# A nanobody against an actinomycete AMP-binding enzyme

Picture a short stretch of beta strand, with helices beside it and loops at its ends. Some of its side chains are greasy, and several nearby are acidic. This is the surface our nanobody covers on an AMP-binding enzyme from Actinomycetes.

Here is the target: MVHLGRLDHQVKVRGYRVELGEIEAALRAHPGVVDAVVLAIPGDDGEVELVAACTGEVGDTDEVLTALSARLPAYMVPRTVAAFDLLPLNQNGKVDRKALGATLAGAVR

And here is the starting nanobody: QVQLQESGGGLVQPGGSLRLSCAASGLDISMYRASWYRQAPGKERELVATTRSSSGSTQYADSVKGRFTISRDNAKNTVSLQMNSLKPEDTAVYYCNLSLLGTRRRYDYWGQGTQVTVSS

Folding the sequences together gives this model.
Amino acid sequence: MVHLGRLDHQVKVRGYRVELGEIEAALRAHPGVVDAVVLAIPGDDGEVELVAACTGEVGDTDEVLTALSARLPAYMVPRTVAAFDLLPLNQNGKVDRKALGATLAGAVR
Amino acid sequence: QVQLQESGGGLVQPGGSLRLSCAASGLDISMYRASWYRQAPGKERELVATTRSSSGSTQYADSVKGRFTISRDNAKNTVSLQMNSLKPEDTAVYYCNLSLLGTRRRYDYWGQGTQVTVSS
């Protein structure tokens, strides 16, 4: 049984309403993935782009993206997935989405 | 800017010891896999040791197991390699590496390298 927590991260991507938590859950279901966070960031054309970070024993992020593409509608598939050793935490012990966003924007451009 | 600066290399006799250190700036090393590589003249660069913050796990090339120890200090933002029982075949330039696996490519940060020479 998978525990499904309440997720409050909804964004619009090209006119579609996207629940970021559903993408994160699909990532966590992938073999080797321990934790996953999905962010919506501005793209080069001003449209919102989805980028993902994960942790765990991930050897090939292209395989992770391919698996997501088979399970999710195209508009929910992140443009990129990056595998980190640890995710940054804020002072409350939660993932620091601002710091992670800055790192993902620099690393995956 | 991200910078990695190695130190601790030098000339040492066979059987001796050296401790290499890698100081990182511009990033938080806890987010990355940390490794030491080496390259001897005329040879390809090879992985020596790697460590992960998430598990504390370490892996070593067979040629250095039991002699080398990789460690990291996330508070000081440093990665170290303790090299004991050094042999002439350990002579190489040693490079610090931090890596992030992204889509389509791996992103690597490298230091400039530090020379280790094991000779009598």

Residues are numbered sequentially along each chain, without an antibody numbering scheme. Every structure is computed, and every statement about binding is a prediction drawn from a modelled interface.

At the outset, the binder's CDR3 runs along the target's strand, making backbone hydrogen bonds with Val81 and Ala83, and reaches the helix carrying Thr61 and Asp62. CDR1 rests on the target's Phe84 and Pro88. The binder's Arg52 forms salt bridges with target Glu57 and Asp85, and framework Arg72 also pairs with Asp85.

We compare each variant with the current lead, beginning with this design. Mutations always refer to the binder.

## T103V

Relative to the current lead, T103V is predicted to bind about the same. In CDR3, Thr103 hydrogen-bonds to the target's Thr61 and Val81 and packs against Leu65 and Thr80. Valine has a similar shape but no hydroxyl, and here it only grazes Thr61 and Val81. The binder's Arg104 also loses its bond to target Asp62. The contacts don't explain why this costs so little. We keep threonine.

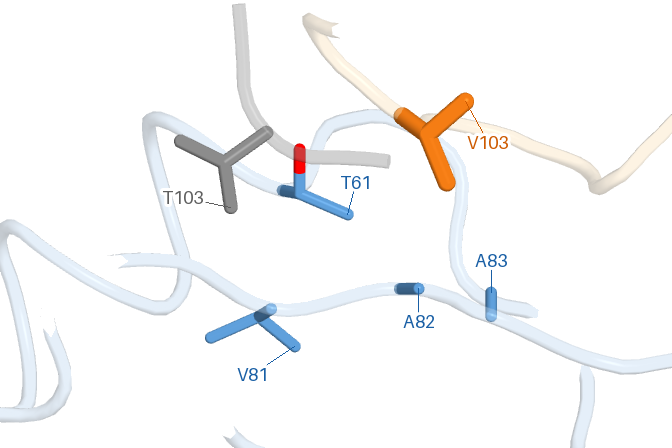
T103V near target Thr61 and Val81, with the old binder laid onto the new pose, the old side chain gray, the new one orange and target residues blue. Dashes in these pictures mark polar contacts in a single prediction; some don't hold up in repeat predictions, and the text doesn't count them.

## S54A

Binding strength for the S54A variant seems level with the current lead in the model. Ser54, in CDR2, sits at the fringe of the target's Asp85 and Leu86. Alanine drops the hydroxyl and settles against Leu86, a contact apparently too small to matter. Serine stays.

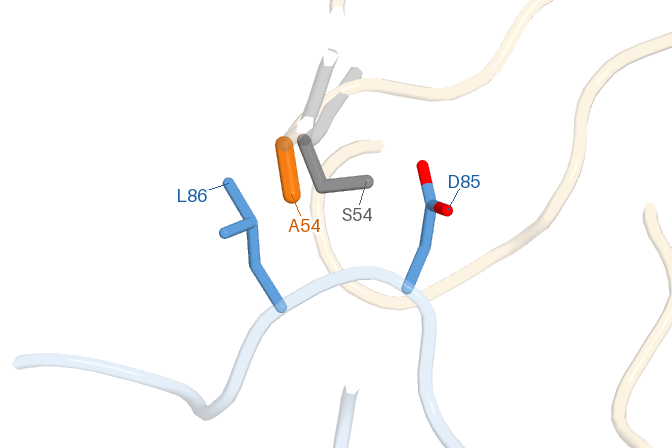
S54A beside target Asp85 and Leu86.

## G102L

According to the structural model, G102L increases binding to the target. Gly102, in CDR3, offers only a backbone hydrogen bond to target Thr61. Leucine keeps it and adds packing against Thr80, Ala82 and Val108, while the binder's Arg105 gains a bond to the Val108 backbone. Covering this largely nonpolar patch plausibly helps. This variant becomes the current lead.

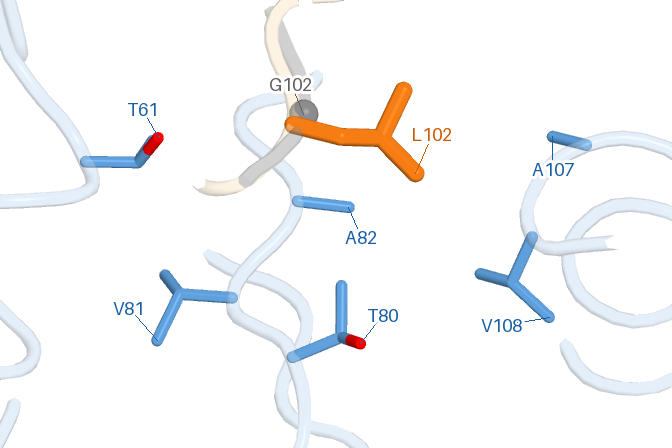
G102L among target Thr61, Thr80, Ala82 and Val108.

## L102A

With L102A, the predicted interaction is essentially undisturbed. Alanine gives up the target's Thr80 and Val108 but keeps the Thr61 bond and the packing on Ala82, and the binder's Tyr107 gains a bond to the backbone of target Ala107. So leucine's full reach seems dispensable, and perhaps a methyl group is enough. We carry on with leucine.

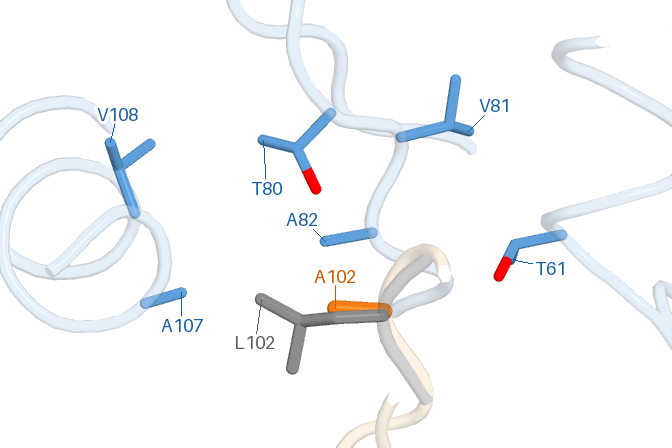
L102A near target Thr61, Thr80, Ala82 and Val108.

## T103V and R104L

Relative to the current lead, T103V with R104L is predicted to bind more weakly. Val103 packs against the target's Thr61, Asp62, Leu65 and Val81, but loses threonine's bonds to Val81. Next door, Leu104 merely leans on Asp62, where arginine made a backbone hydrogen bond. Removing a positive charge beside an acid may be the cost, though this pair can't establish that. We keep neither mutation.

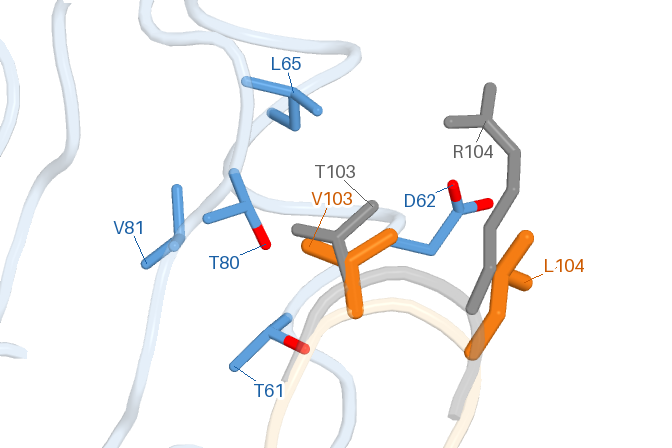
T103V and R104L near target Thr61, Asp62, Leu65 and Val81.

## L100N

Predicted binding strength for the L100N variant is lower than for the current lead. Leu100, in CDR3, lies against the target's Phe84. Asparagine still touches the ring, but a polar amide is presumably a poorer partner for it. The binder's Leu102 and Thr103 also slip off target Thr80, and new bonds from Ser54 to target Asp85 don't compensate. Leucine stays.

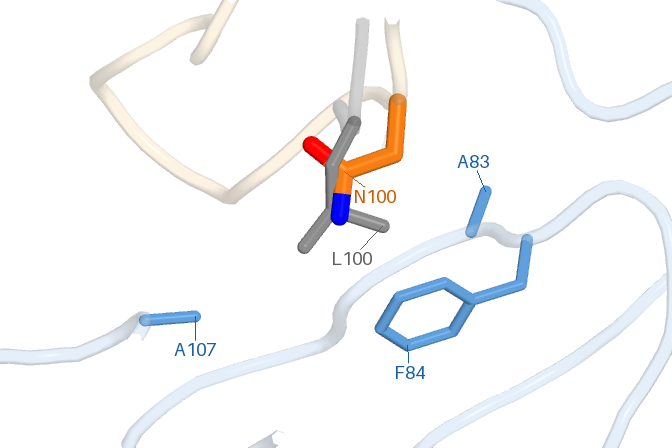
L100N beside target Ala83 and Phe84.

## R52K and L102P

According to the structural model, R52K with L102P decreases binding. In CDR2, lysine keeps the salt bridge to target Glu57 but loses arginine's bridge to Asp85 and its bond to the Gly56 backbone. Proline, lacking a backbone NH, touches target Thr61 without hydrogen-bonding to it and gives up leucine's packing patch. Either change could be responsible, and both are dropped.

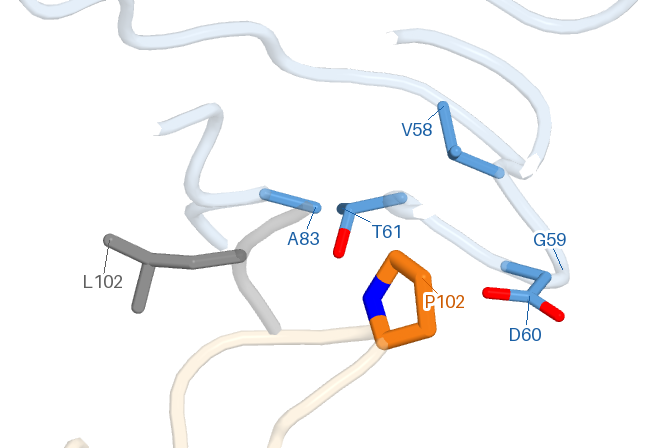
L102P near target Gly59, Asp60 and Thr61, with the old binder laid onto the new pose.

## S30R and L102F

With S30R and L102F, the modelled interaction is undermined. In CDR1, Arg30 keeps serine's backbone bond to target Leu86 and adds packing there. Phe102 reaches the target's Ala82, Leu104, Ala107 and Val108, but loses Thr80 and the bond to Thr61. The ring may be too bulky for leucine's seat, although we can't separate the two mutations. The lead is unchanged.

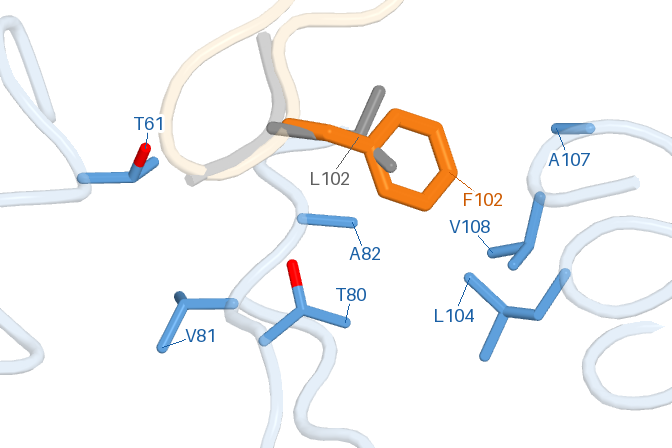
L102F among target Thr61, Ala82, Leu104, Ala107 and Val108.

## S30D

Relative to the current lead, S30D is expected to bind about the same. Aspartate trades serine's backbone bond with target Leu86 for packing against that residue. The new charge finds no partner, and this edge of the interface seems to tolerate it. We keep serine.

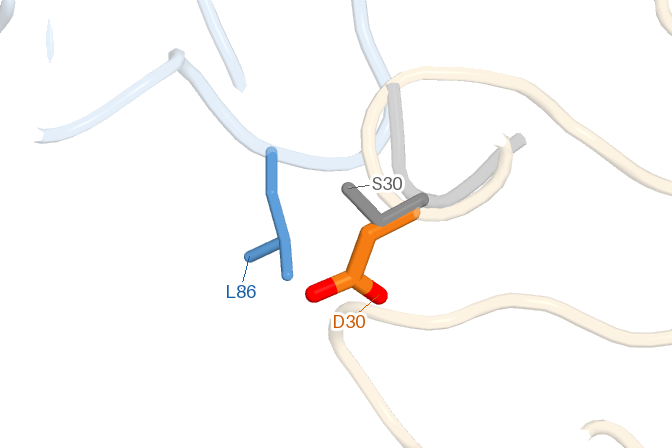
S30D beside target Leu86.

## S55F

Binding strength for the S55F variant is predicted to be level with the current lead. Ser55, in CDR2, only brushes target Glu57, and phenylalanine finds no lasting contact at all. A large hydrophobic group has little to offer without a surface to cover, so serine stays.

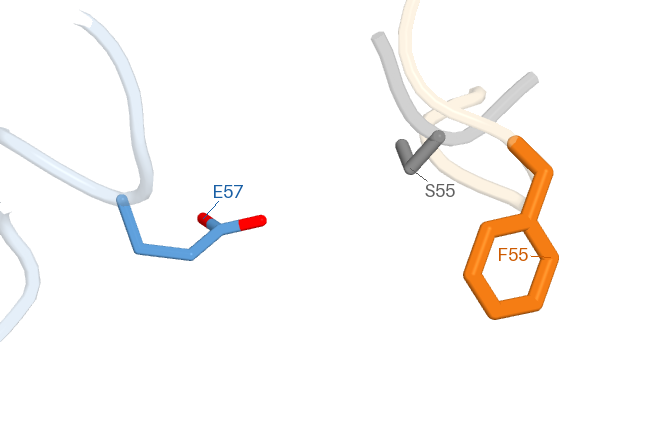
S55F with target Glu57.

## T103L

According to the structural model, T103L sharply decreases binding. Leucine keeps the backbone bonds to the target's Thr61 and Val81 and packs on Asp62 and Leu65, but loses the hydroxyl bond to Val81 and the contact with Thr80. Valine lacks that hydroxyl too and was tolerated alone, so shape is the likelier problem: this spot seems to suit a short, beta-branched side chain. Threonine stays.

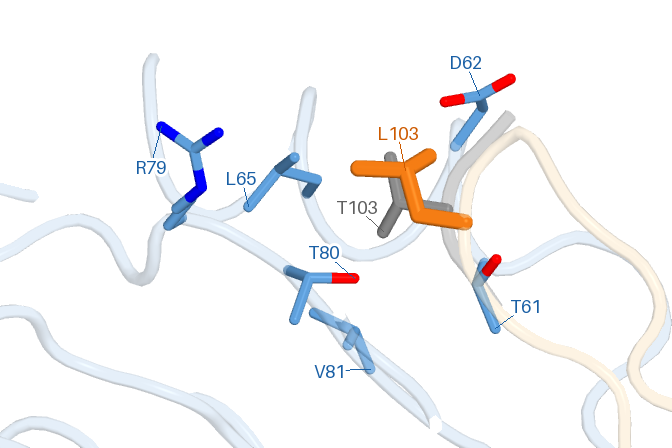
T103L among target Thr61, Asp62, Leu65, Thr80 and Val81.

## Y32N and S54W

With Y32N and S54W, the predicted interaction is severely undermined. Tyr32 in CDR1 and Ser54 in CDR2 both lie at the margin of target Asp85, making only faint contact. Once one shrinks and the other grows, the model cannot place the binder reliably, so we have no trustworthy contacts to explain the loss. We discard both.

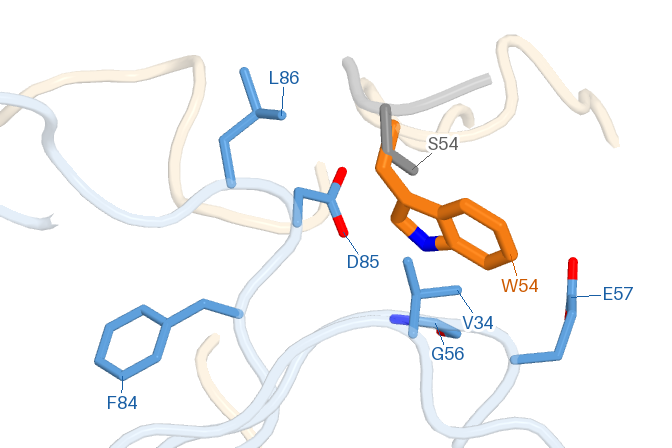
S54W with target Glu57, Phe84, Asp85 and Leu86.

## L101T and T103N

Relative to the current lead, L101T with T103N is predicted to bind far more weakly. In the lead, Leu101 packs on target Thr61, and the backbones of Leu101 and Thr103 pair with target Ala83 and Val81. More polar side chains at both positions may unsettle that pairing, but the new pose is too uncertain to tell. Neither is kept.

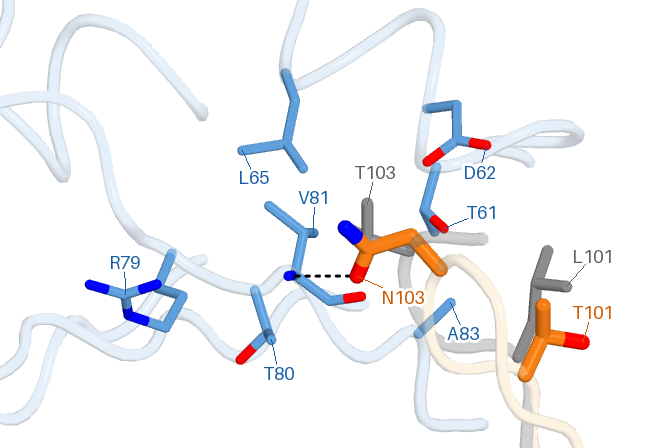
L101T and T103N with target Thr61, Leu65, Val81 and Ala83.

## T51R and R52H

Binding strength for the T51R and R52H variant seems lower than for the current lead in the model. Position 51 hardly reaches target Asp85 with either side chain. Histidine, shorter than arginine and mostly neutral, loses the salt bridges to target Glu57 and Asp85, and the neighboring Arg51 doesn't replace them. That is a plausible cause, though not an isolated one. The lead stands.

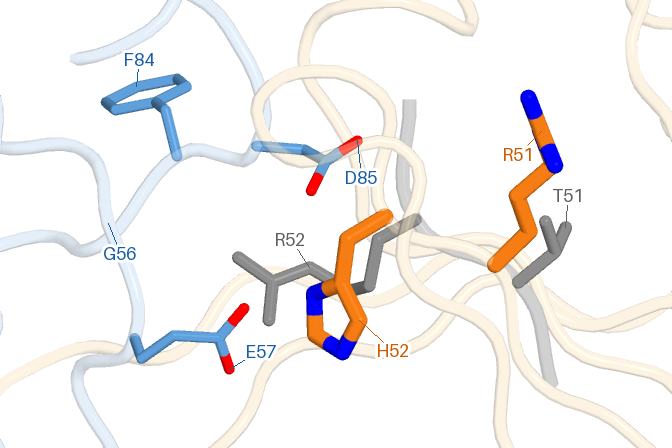
T51R and R52H near target Gly56, Glu57 and Asp85.

## L100I

According to the structural model, L100I leaves binding about where it was. Isoleucine packs on target Phe84 just as leucine does. With size and hydrophobicity preserved, the branching seems to matter little here. We keep leucine.

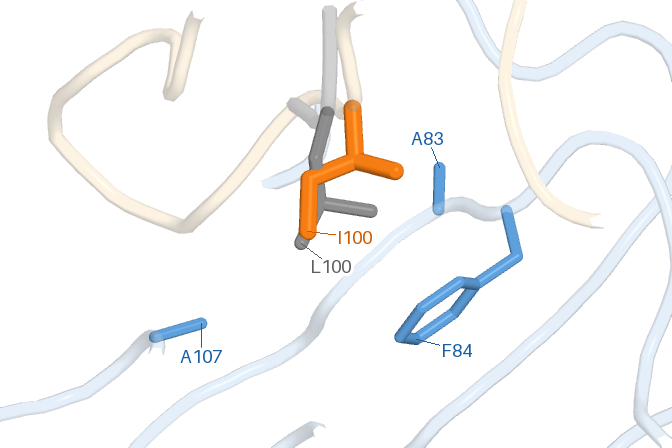
L100I beside target Ala83 and Phe84.

## L100Y

With L100Y, the predicted interaction is reinforced. Tyrosine brings an aromatic ring to target Phe84. Around it, the binder's Tyr32 now packs on Phe84 too, and Leu101 on target Ala83, although Leu102 loses target Thr80. Alongside asparagine and isoleucine, this suggests that Phe84 favors a broad, mostly nonpolar partner. This variant becomes the current lead.

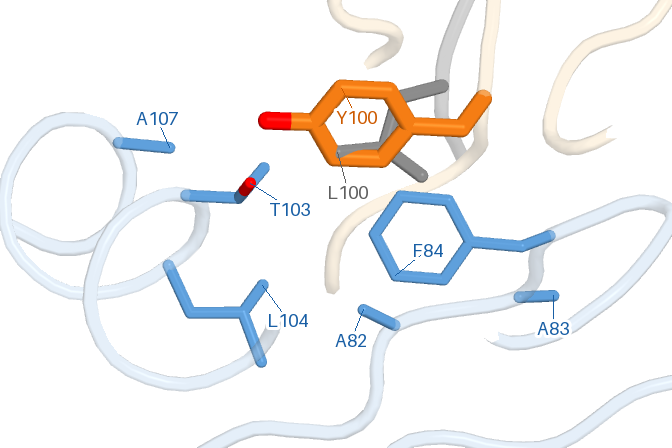
L100Y near target Ala82, Ala83 and Phe84.

## S30M and R52E

Relative to the current lead, S30M with R52E is expected to bind far more weakly. Methionine adds packing on target Leu86, which serine only skims. Glutamate replaces arginine's salt bridges with a negative charge close to target Glu57 and Asp85. Repulsion is the natural suspect, even with a second mutation present. Both are dropped.

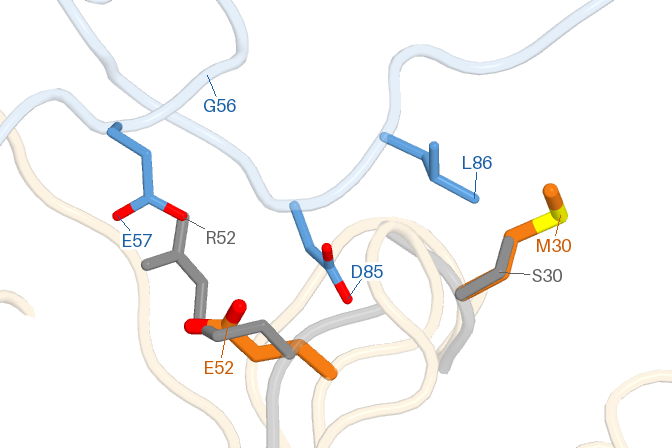
S30M and R52E near target Glu57, Asp85 and Leu86.

## L101S and Y107V

Predicted binding strength for the L101S and Y107V variant is higher than for the current lead. Serine keeps the backbone bond to target Ala83 but sheds leucine's packing on Gly59, Thr61 and Ala83. Further along CDR3, valine scarcely reaches target Ala107, where tyrosine packed. Less contact gives a better prediction, so the contacts don't explain this one. Both mutations enter the current lead.

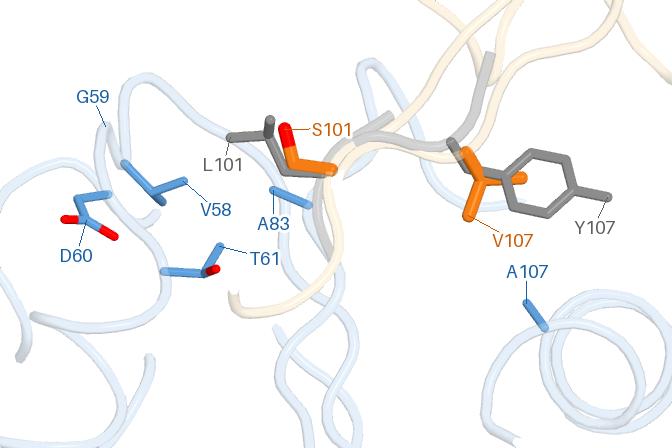
L101S and Y107V with target Gly59, Thr61, Ala83 and Ala107.

## S101P and T103V

According to the structural model, S101P with T103V increases binding. Proline keeps the backbone bond to target Ala83, restores packing on Thr61 and Ala83, and may stiffen the loop. Valine gives up the hydroxyl bond but retains the backbone bonds, nestling among the target's Thr61, Asp62, Leu65, Thr80 and Val81. T103V alone was neutral in an earlier background, so the gain could come from proline or from the combination. We carry both forward.

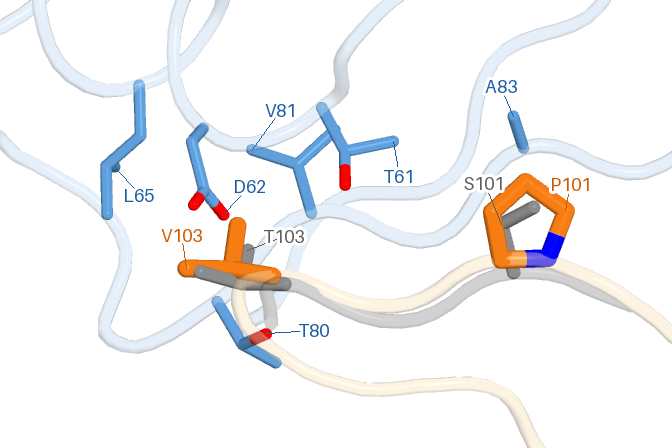
S101P and T103V among target Thr61, Leu65, Val81 and Ala83.

## The resulting design

That variant is the best overall, with a confidently modelled interface and far better predicted binding than the start. Its changes all lie in CDR3: L100Y, L101P, G102L, T103V and Y107V.

Here is its sequence: QVQLQESGGGLVQPGGSLRLSCAASGLDISMYRASWYRQAPGKERELVATTRSSSGSTQYADSVKGRFTISRDNAKNTVSLQMNSLKPEDTAVYYCNLSYPLVRRRVDYWGQGTQVTVSS

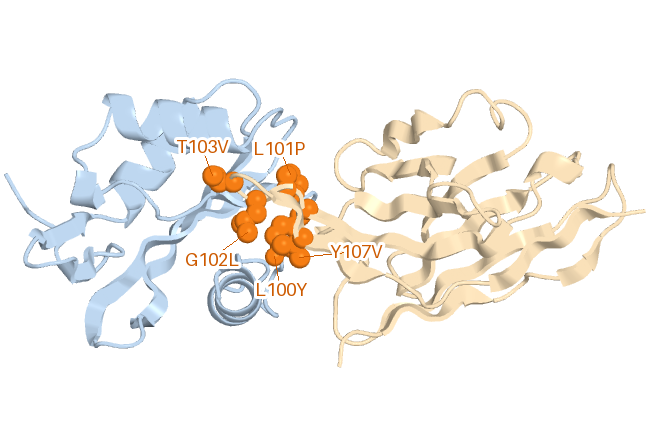
The whole final complex, with the target pale blue, the binder pale orange and side chains that differ from the start as orange spheres.

## What this target wants

The predictions favor a CDR3 whose backbone pairs with the target's Val81 and Ala83 and hydrogen-bonds to Thr61 and Asp62. On the binder, they favor tyrosine at 100 against target Phe84, and a small or medium aliphatic side chain at 102 over target Ala82. Position 103 suits threonine or valine, with valine and Pro101 together in the best design.

The acidic part of the target appears to want arginine. Binder Arg52 bridges Glu57 and Asp85, supported at Asp85 by Arg72, and Arg104 stays beside Asp62. Nearby, the binder's Met31, Tyr32 and Ser53 cover the target's stretch from Phe84 to Pro88, while the single changes at binder positions 30, 54 and 55 make little predicted difference.

The predictions argue against asparagine at 100 and leucine at 103. With less certainty, because these came in pairs, they also disfavor proline or phenylalanine at 102, asparagine at 103, leucine at 104, Asn32 with Trp54, and replacing Arg52, above all with an acid.